The target is a protein annotated as an aminoglycoside phosphotransferase, from a Flavobacteriales bacterium, and the sequence used here may be just one domain of it. Its binding site combines a helical surface with a short strand and the adjoining loops.

Target sequence: MNKPQTLRSLIDAWFRKQGFRQLRFKGPTERITTHHMDHTLVYKLHNRPDHDTFYKEATGGSLIVFEVSTQDGAVRYDGYCPLLLFGIWERKLSFKADAGKLAPYRKEGFEMEQQFLALLERHSSGQT

Starting design, a 90-residue minibinder: GSPYEELKELAEYYGRVLGKETKELMKDYSEETTRKYIDFITRNFKRVLNSKVEEELKENPDWGLITEEIIEELGQIFKEIVKKEVFENN

This is the structural model for those sequences.
């Protein structure tokens, strides 16, 4: 006989199943390093109060990040891809190219967010 | 120029660039899904603005004038430009 999952445990299990890790902050920021081919990519993630941070390495050494809160019995979340943000920033400051090359990474993060929303919707409808 | 004017220039530039990308990337998706994608990239763009403000503050306290309300305004400017490129331009 299976016990009903709590919303928090459902979210934790889903992120684990998708290959995400939970980031433990020792201060206001933490660094995550990924490797792709012969390049090292370094991401600086900020600790968001009242949120848990989940991250996953994805295509091309990119990173998909979710910041999630369940404090009020409801889910608040924000999903993003730091490489997308860093690439846009770097291109404005140094050179214009490659916005198009980052499009697949933006879509990957978006699609993961849609899957997370579908999970939440199934839970609110009473499905287990 | 001013911190605001610099950020507005970024919003306008990336709104056009990402708008053209989004039109092609999402051409086979429903309008509903495309709008959700636009919201997604808008949230990501606002994070870019916040990151720039954080970095600029290390050298120039005038960037402290960029409030959260201003970031939201610039995010809306970005979003409207993206929507124009995706839905109103060929």
């Amino acid at each position: 006989m299976n016990k009903p999952q709590t919303l928090r445990s459902l979210i934790d299990a889903w992120f684990r199943k998708q290959g995400f890790r939970q980031l433990r902050f020792k201060g206001p920021t933490e660094r995550i390093t990924t490797h792709h081919m012969d390049h090292t990519l370094v991401y600086k993630l900020h600790n968001r109060p009242d949120h848990d941070t989940f991250y996953k390495e994805a295509t091309g050494g990119s990173l998909i990040v979710f910041e999630v809160s369940t404090q009020d019995g409801a889910v608040r979340y924000d999903g993003y891809c730091p490489l997308l943000l860093f690439g846009i920033w770097e291109r404005k400051l140094s050179f214009k190219a490659d916005a198009g090359k980052l499009a697949p990474y933006r879509k990957e993060g978006f699609e993961m967010e849609q899957q997370f929303l579908a999970l939440l919707e199934r839970h609110s409808s009473g499905q287990t | 120029g001013s911190p605001y004017e610099e950020l507005k220039e970024l919003a306008e530039y990336y709104g056009r660039v990402l708008g053209k990308e989004t039109k092609e990337l999402m051409k086979d998706y429903s309008e509903e899904t495309t709008r959700k994608y636009i919201d997604f990239i808008t949230r990501n763009f606002k994070r870019v603005l916040n990151s720039k403000v954080e970095e600029e503050l290390k050298e120039n306290p005038d960037w402290g004038l960029i409030t959260e309300e201003i970031i939201e305004e610039l995010g809306q400017i970005f979003k409207e430009i993206v929507k124009k490129e995706v839905f109103e331009n060929n």

All structures and binding effects here are model predictions, not experimental findings. On the target, the site runs from Asp78 to Leu83 and from Leu102 to Gln114, and the binder faces it with its first two helices and the loop between them. Each trial is made from the best design so far and compared with it. Substitutions are always in the binder, and their contact partners are target residues.

Trial 1 changes Tyr29 to Val and Phe40 to Leu. Tyr29, in the loop, lies against Lys107 and hydrogen-bonds to it, while Phe40, in helix 2, rests on Tyr80, Gly109, Phe110 and Glu113. According to the prediction, the pair makes the binder far worse at holding the target. No reliable bound structure emerges. Both substitutions shrink an aromatic contact, which is a plausible cause, but their effects can't be separated.

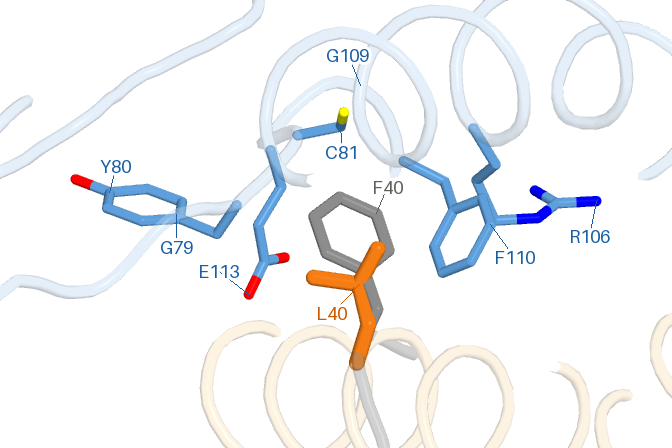
Phe40 to Leu near the target's Tyr80, Gly109, Phe110 and Glu113, with the old side chain gray, the new one orange and target residues blue. Here and below, any dashes link polar atoms that lie close in one sampled model; the text follows the consensus of the predictions, so the two can differ.

Trial 2 combines Leu10 to Asn, Glu21 to Ile, Tyr29 to Lys and Phe45 to Ile. Leu10 touches Trp89, Glu21 lies on Gly100 and Ala103 and pairs with Arg106, Tyr29 holds Lys107, and Phe45 grazes Leu85. On this prediction, binding would be much weaker. Again the placement is uncertain. Putting a lysine beside the target's Lys107 may be unfavorable, though any of the substitutions could contribute.

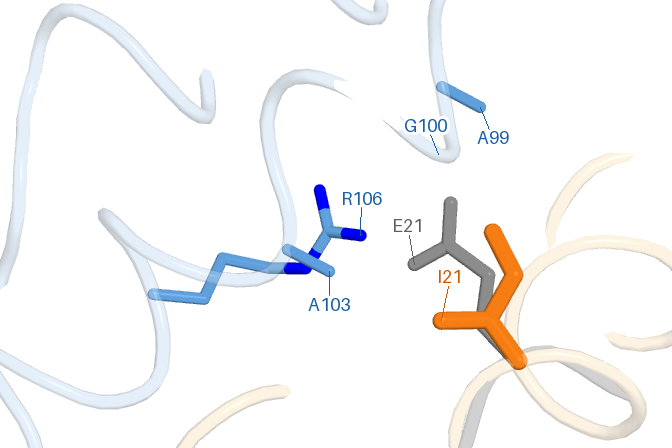
Glu21 to Ile, overlaid on the earlier design's pose, with the target's Gly100, Ala103 and Arg106.

Trial 3 changes Lys36 to Val in helix 2, where the lysine lies against Phe110. The substitution is classed as strongly affinity-reducing in the prediction, and the model can't dock the variant with confidence. Lysine's long hydrocarbon stem can cover an aromatic ring. Valine is shorter and its beta-branched shape suits helices less well, so either reach or helix stability may be the problem.

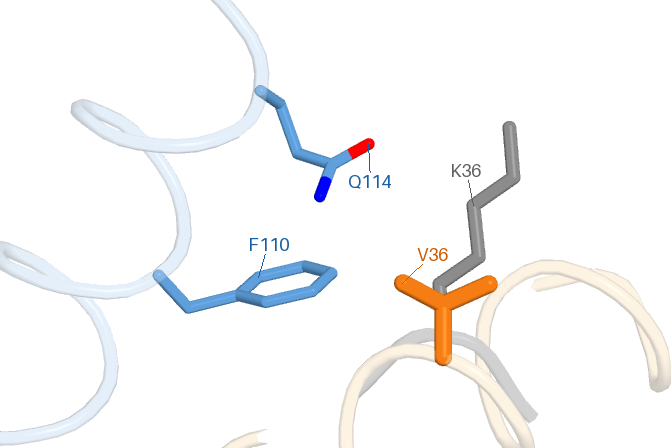
Lys36 to Val, with the target's Phe110 and Gln114.

Trial 4 changes Leu18 to Glu in helix 1, where the leucine only brushes Arg106. The variant's predicted grip is about as tight as before. Glu18 forms a salt bridge with Arg106, but the binder's Glu21 loses its own, so this looks like one ion pair traded for another. The starting design stays in place.

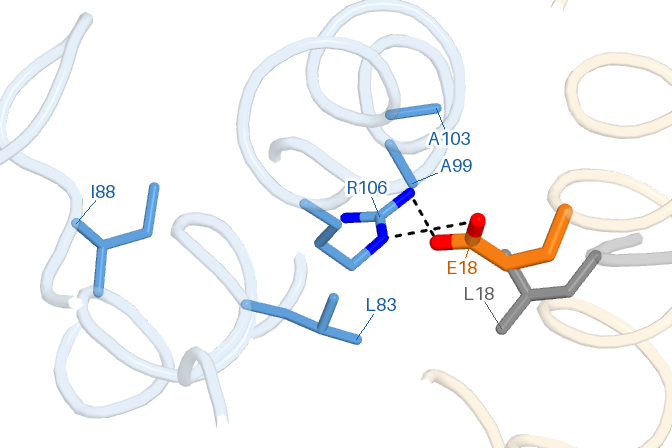
Leu18 to Glu, with the target's Ala99, Ala103 and Arg106.

Trial 5 changes Glu54 to Trp in helix 2, replacing a hydrogen-bond partner of His46. According to the prediction, the binder is no better or worse at holding the target. The tryptophan finds no lasting contact, which suggests this peripheral hydrogen bond is worth little. The substitution isn't kept.

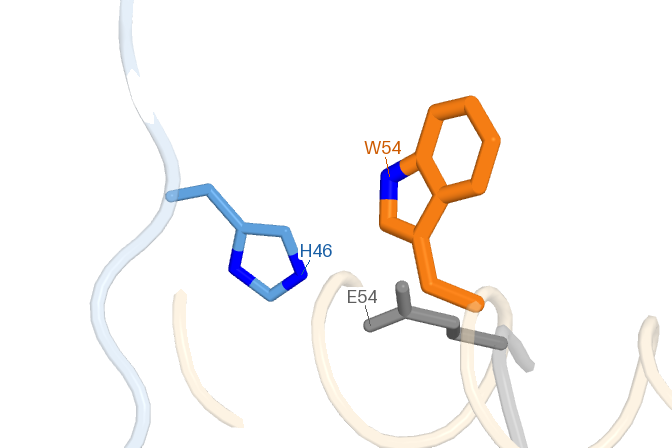
Glu54 to Trp, with the target's His46.

Trial 6 pairs Tyr14 to Ile with Arg47 to Ala. Tyr14 touches Ile88. Arg47 lies on Tyr80 and forms salt bridges with Glu67 and Asp78, although it also sits near the like-charged Arg48. On this prediction, binding would be far weaker. There is no dependable pose to inspect. Alanine can supply neither arginine's charge nor its reach, making it a reasonable suspect, but it isn't tested alone.

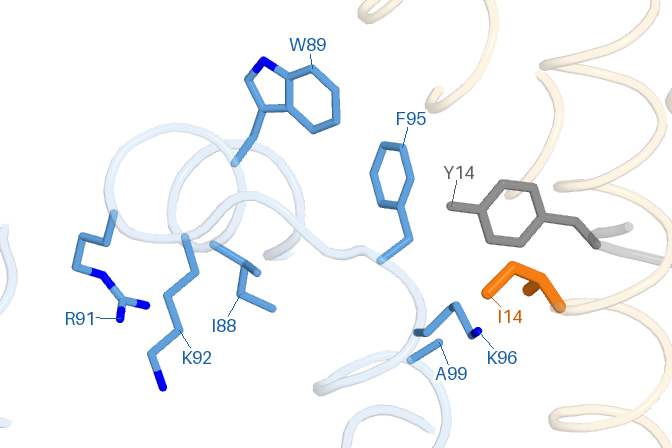
Tyr14 to Ile, with the target's Ile88, Trp89, Phe95 and Ala99.

Trial 7 changes Glu21 to Arg and Phe40 to Trp. These are the glutamate paired with Arg106 and the ring resting on Tyr80, Gly109, Phe110 and Glu113. The pair is predicted to enhance affinity, and the variant becomes the best design so far. The binder shifts on the target, with Arg21 making no persistent contact and Trp40 lying against Cys81, Gly109, Phe110 and Glu113. Glycine has no side chain, so there may be room over Gly109 that the larger ring fills better. Reversing the charge at position 21 could also help by letting the binder resettle.

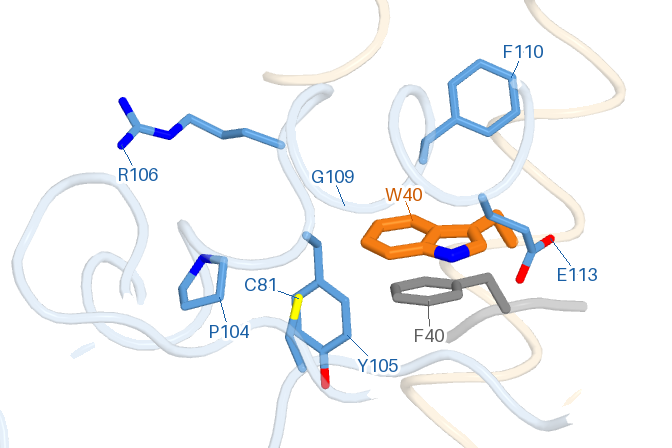
Phe40 to Trp, with the target's Cys81, Gly109, Phe110 and Glu113.

Trial 8 changes Tyr14 to Lys. In the shifted pose, this helix 1 tyrosine touches Phe95, Lys96 and Ala99 and hydrogen-bonds to the backbone of Phe95. The variant's predicted grip is tighter than before, so Lys14 is carried forward. The lysine merely grazes Lys101, while the binder's Asn44 and Val48 gain contact with Pro104. Perhaps releasing helix 1 here lets helix 2 sit better, since the lysine's own contacts don't explain the gain.

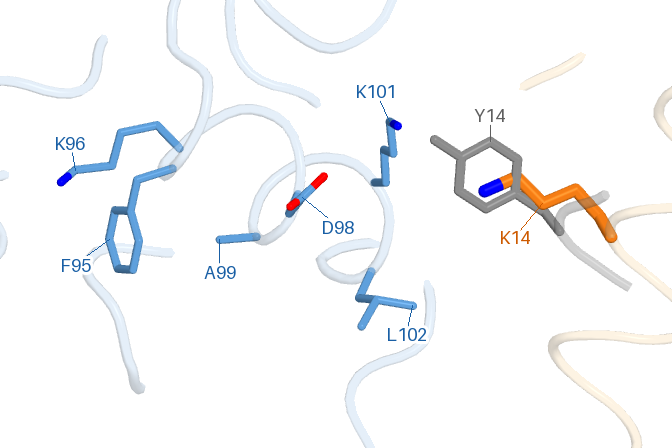
Tyr14 to Lys, with the target's Phe95, Lys96, Ala99 and Lys101.

Trial 9 combines Leu25 to Ala with Tyr37 to Phe. Leu25, in helix 1, lies against Lys107. Tyr37, in helix 2, touches Lys107 and Phe110 and hydrogen-bonds to the backbone of Tyr105. According to the prediction, the binder becomes much worse at holding the target. Phe37 still makes ring contacts but has no hydroxyl for the hydrogen bond. Ala25 meets Lys107 only through a backbone hydrogen bond, and the binder's Tyr29 loses its bond to that lysine. Losses at either position could account for the drop.

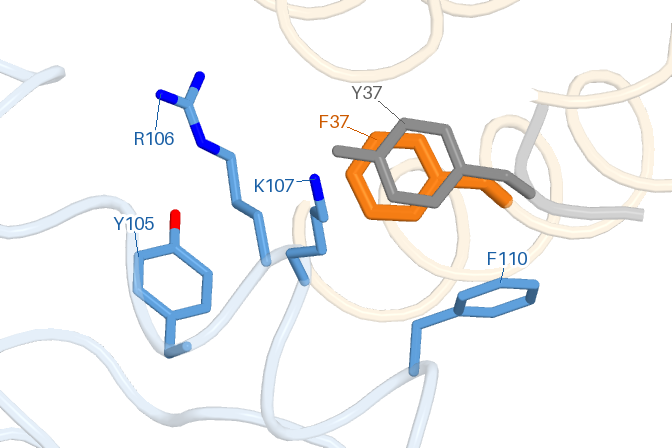
Tyr37 to Phe, with the target's Tyr105, Arg106, Lys107 and Phe110.

Trial 10 makes Tyr29 to Asp, Trp40 to Phe, Arg43 to Lys and Val48 to Phe. Tyr29 hydrogen-bonds to Lys107 and Glu111. Trp40 now spans Pro104, Tyr105, Arg106, Gly109 and Phe110 and bonds to Glu113. Arg43 pairs with Asp78 and Glu113 and bonds to the backbone of Gly79, and Val48 touches Leu83 and Pro104. On this prediction, binding would be far weaker. No trustworthy pose results, so the cause is open. Even arginine to lysine may matter, since lysine keeps the charge but is less suited to bridging several partners.

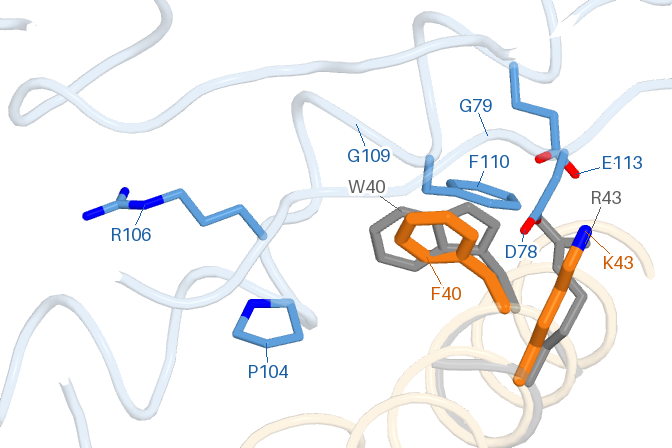
Trp40 to Phe and Arg43 to Lys, overlaid on the earlier design's pose, with the target's Asp78, Gly79, Gly109, Phe110 and Glu113.

Trial 11 makes Gly1 to Met, Asn44 to His, Val48 to Tyr and Gln76 to Glu. In helix 2, Asn44 touches Pro104 and Tyr105, and Val48 touches Leu83 and Pro104. The other two have no regular target contact. The set is classed as affinity-enhancing in the prediction, and all four are kept. His44 fits against Tyr80, Cys81 and Pro104 and hydrogen-bonds to the backbone of Cys81, while Tyr48 only skims Leu83 and Met1 and Glu76 stay out of contact. The binder's Trp40 also picks up Gly79 and Tyr80 as it leaves Tyr105 and Arg106. Histidine, offering both a flat ring and a hydrogen bond, is a likely contributor, though it isn't isolated.

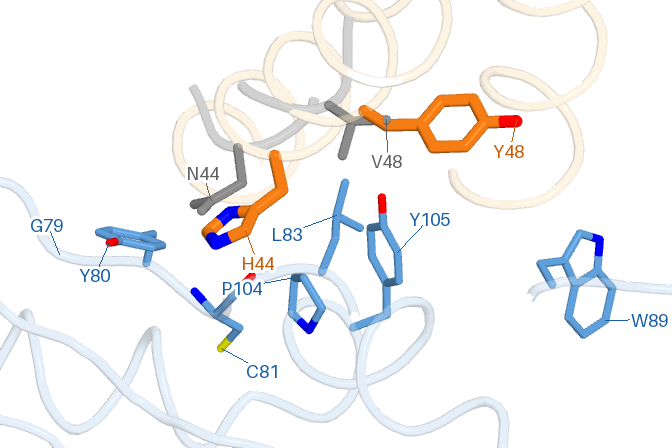
Asn44 to His and Val48 to Tyr, with the target's Tyr80, Cys81, Leu83 and Pro104.

Trial 12 makes Leu25 to Phe, Tyr37 to Phe, Ile41 to Glu and Arg47 to Asn. Leu25 rests on Lys107, Tyr37 on Phe110 and Ile41 on Tyr105, whose backbone also bonds to Tyr37. Arg47 pairs with Asp78 and lies on Tyr80. The variant's predicted grip is looser than before. The pose moves, with Phe25 reaching Ala103 and Pro104 and Glu41 forming a salt bridge with Arg106. These gains apparently don't make up for the lost Tyr105 contacts and the short Asn47, which only brushes Leu83.

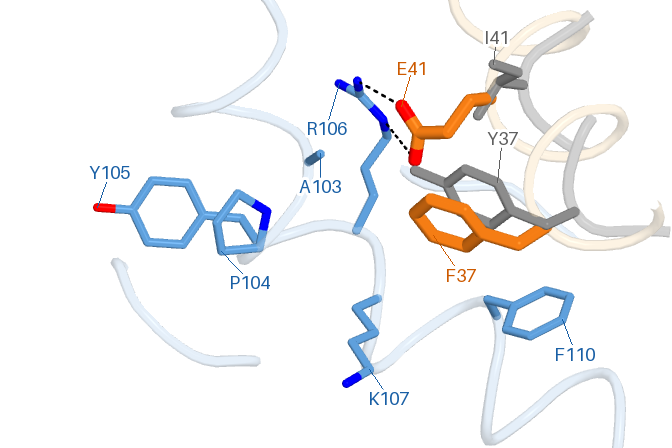
Tyr37 to Phe and Ile41 to Glu, with the target's Ala103, Tyr105, Arg106, Lys107 and Phe110.

Trial 13 changes Leu25 to Trp, again at the contact with Lys107. According to the prediction, this makes the binder far worse at holding the target. Trp25 touches both Tyr105 and Lys107, but the binder shifts and its Tyr29 loses the hydrogen bond to Lys107. The ring probably can't fit without disturbing the rest of the interface. Together with the alanine and phenylalanine variants, this hints that a medium-sized side chain suits the spot.

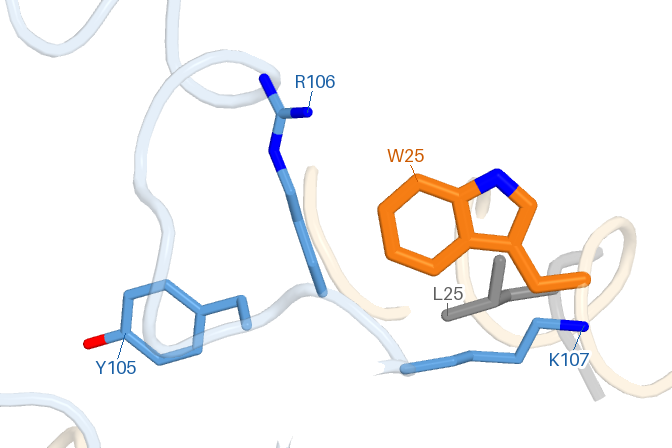
Leu25 to Trp, with the target's Tyr105, Arg106 and Lys107.

Trial 14 makes Leu18 to Tyr, Arg21 to Glu, Lys58 to Glu and Glu76 to Lys. Leu18 now lies on Tyr105, Arg21 grazes Leu102, and the other two make no stable contact. On this prediction, binding would be much weaker. Tyr18 and Glu21 both engage Arg106, the latter through a salt bridge, but the binder moves and its Tyr37 and Trp40 lose their bonds to the target backbone. Reaching for Arg106 may pull it out of a better position.

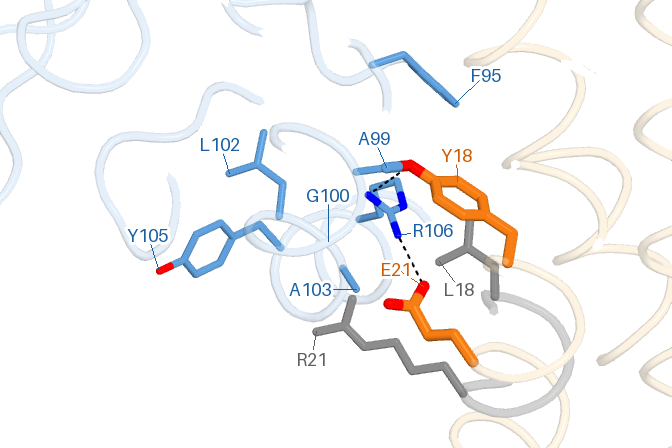
Leu18 to Tyr and Arg21 to Glu, with the target's Leu102, Tyr105 and Arg106.

Trial 15 changes Met26 to Leu in helix 1, where the methionine touches Lys107. The substitution comes out as roughly affinity-neutral in the prediction, and it isn't kept. Leu26 has no consistent contact, and the binder's Tyr29 trades its hydrogen bond to Lys107 for contact with Phe110. Losing that bond therefore seems insufficient by itself to explain the larger drops above.

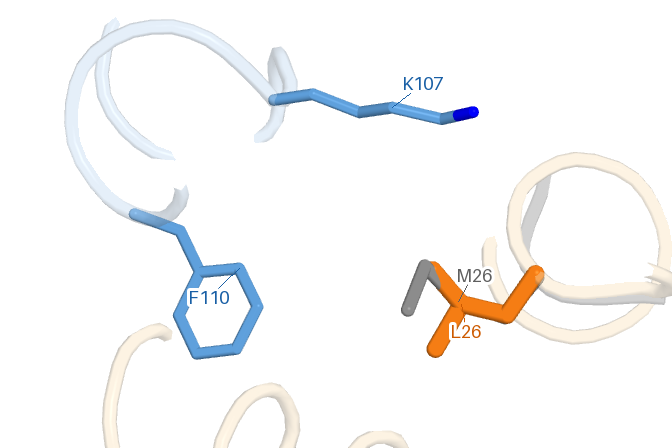
Met26 to Leu, with the target's Lys107 and Phe110.

Trial 16 changes Lys36 to Thr, at the helix 2 contact with Phe110. The variant's predicted grip is far looser than before. Thr36 still touches Phe110, so the contacts alone don't explain it. Like valine, threonine is short and beta-branched, and both results would fit a need for a long, helix-friendly residue.

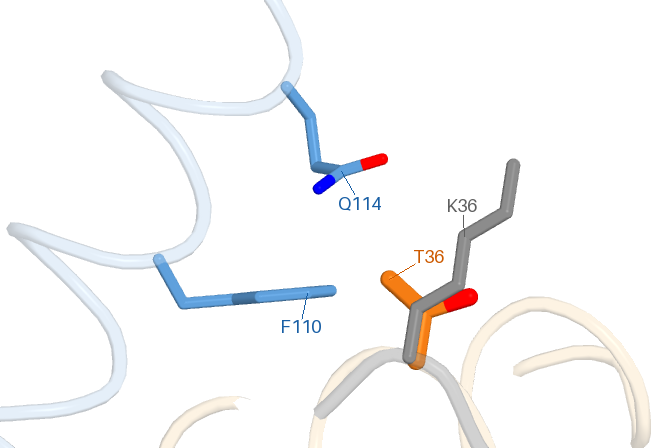
Lys36 to Thr, with the target's Phe110 and Gln114.

The best design overall is the one from trial 11, which has a confidently modelled interface and is predicted to bind far better than the start. It carries Gly1 to Met, Tyr14 to Lys, Glu21 to Arg, Phe40 to Trp, Asn44 to His, Val48 to Tyr and Gln76 to Glu.

Final sequence: MSPYEELKELAEYKGRVLGKRTKELMKDYSEETTRKYIDWITRHFKRYLNSKVEEELKENPDWGLITEEIIEELGEIFKEIVKKEVFENN

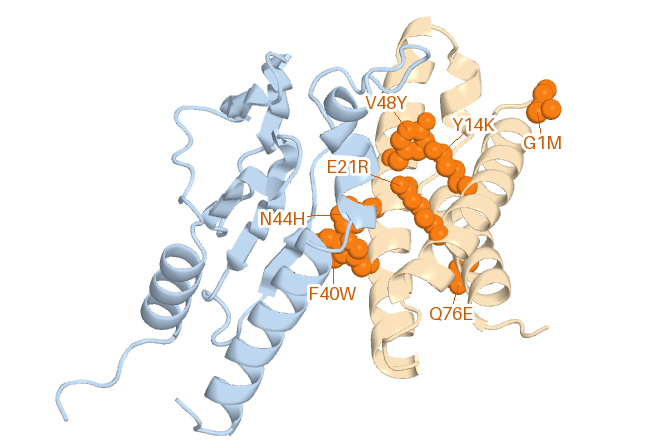
The final complex, with the target pale blue, the binder pale orange and side chains that differ from the start as orange spheres.

For this target, the predictions favor an interface carried by the binder's helix 2. It has a large aromatic, Trp40, over the target's Gly109 between Tyr80 and Phe110, and a polar ring, His44, at the Cys81 backbone. Arg43 and Arg47 supply long, positive side chains for the target's Glu113 and Asp78. The binder's Thr33, Lys36 and Tyr37 cover the target's Phe110, with Tyr37 also bonding to the Tyr105 backbone. Medium-sized hydrophobic residues suit the neighboring surface, with the binder's Leu18 and Ile41 on Tyr105 and Leu25 on Lys107, backed by Tyr29 in the loop. Many of these preferences are inferred from combined substitutions.

The clearest things the predictions disfavor are short, beta-branched residues at binder position 36 and tryptophan at 25, while position 14 does better with lysine than tyrosine. Variants that replace the binder's Tyr29, Tyr37 or Arg47 also fare worse, though always alongside other changes. No variant that adds a salt bridge to the target's Arg106 improves predicted binding, so it seems better to preserve the seating of helix 2 than to chase that charge.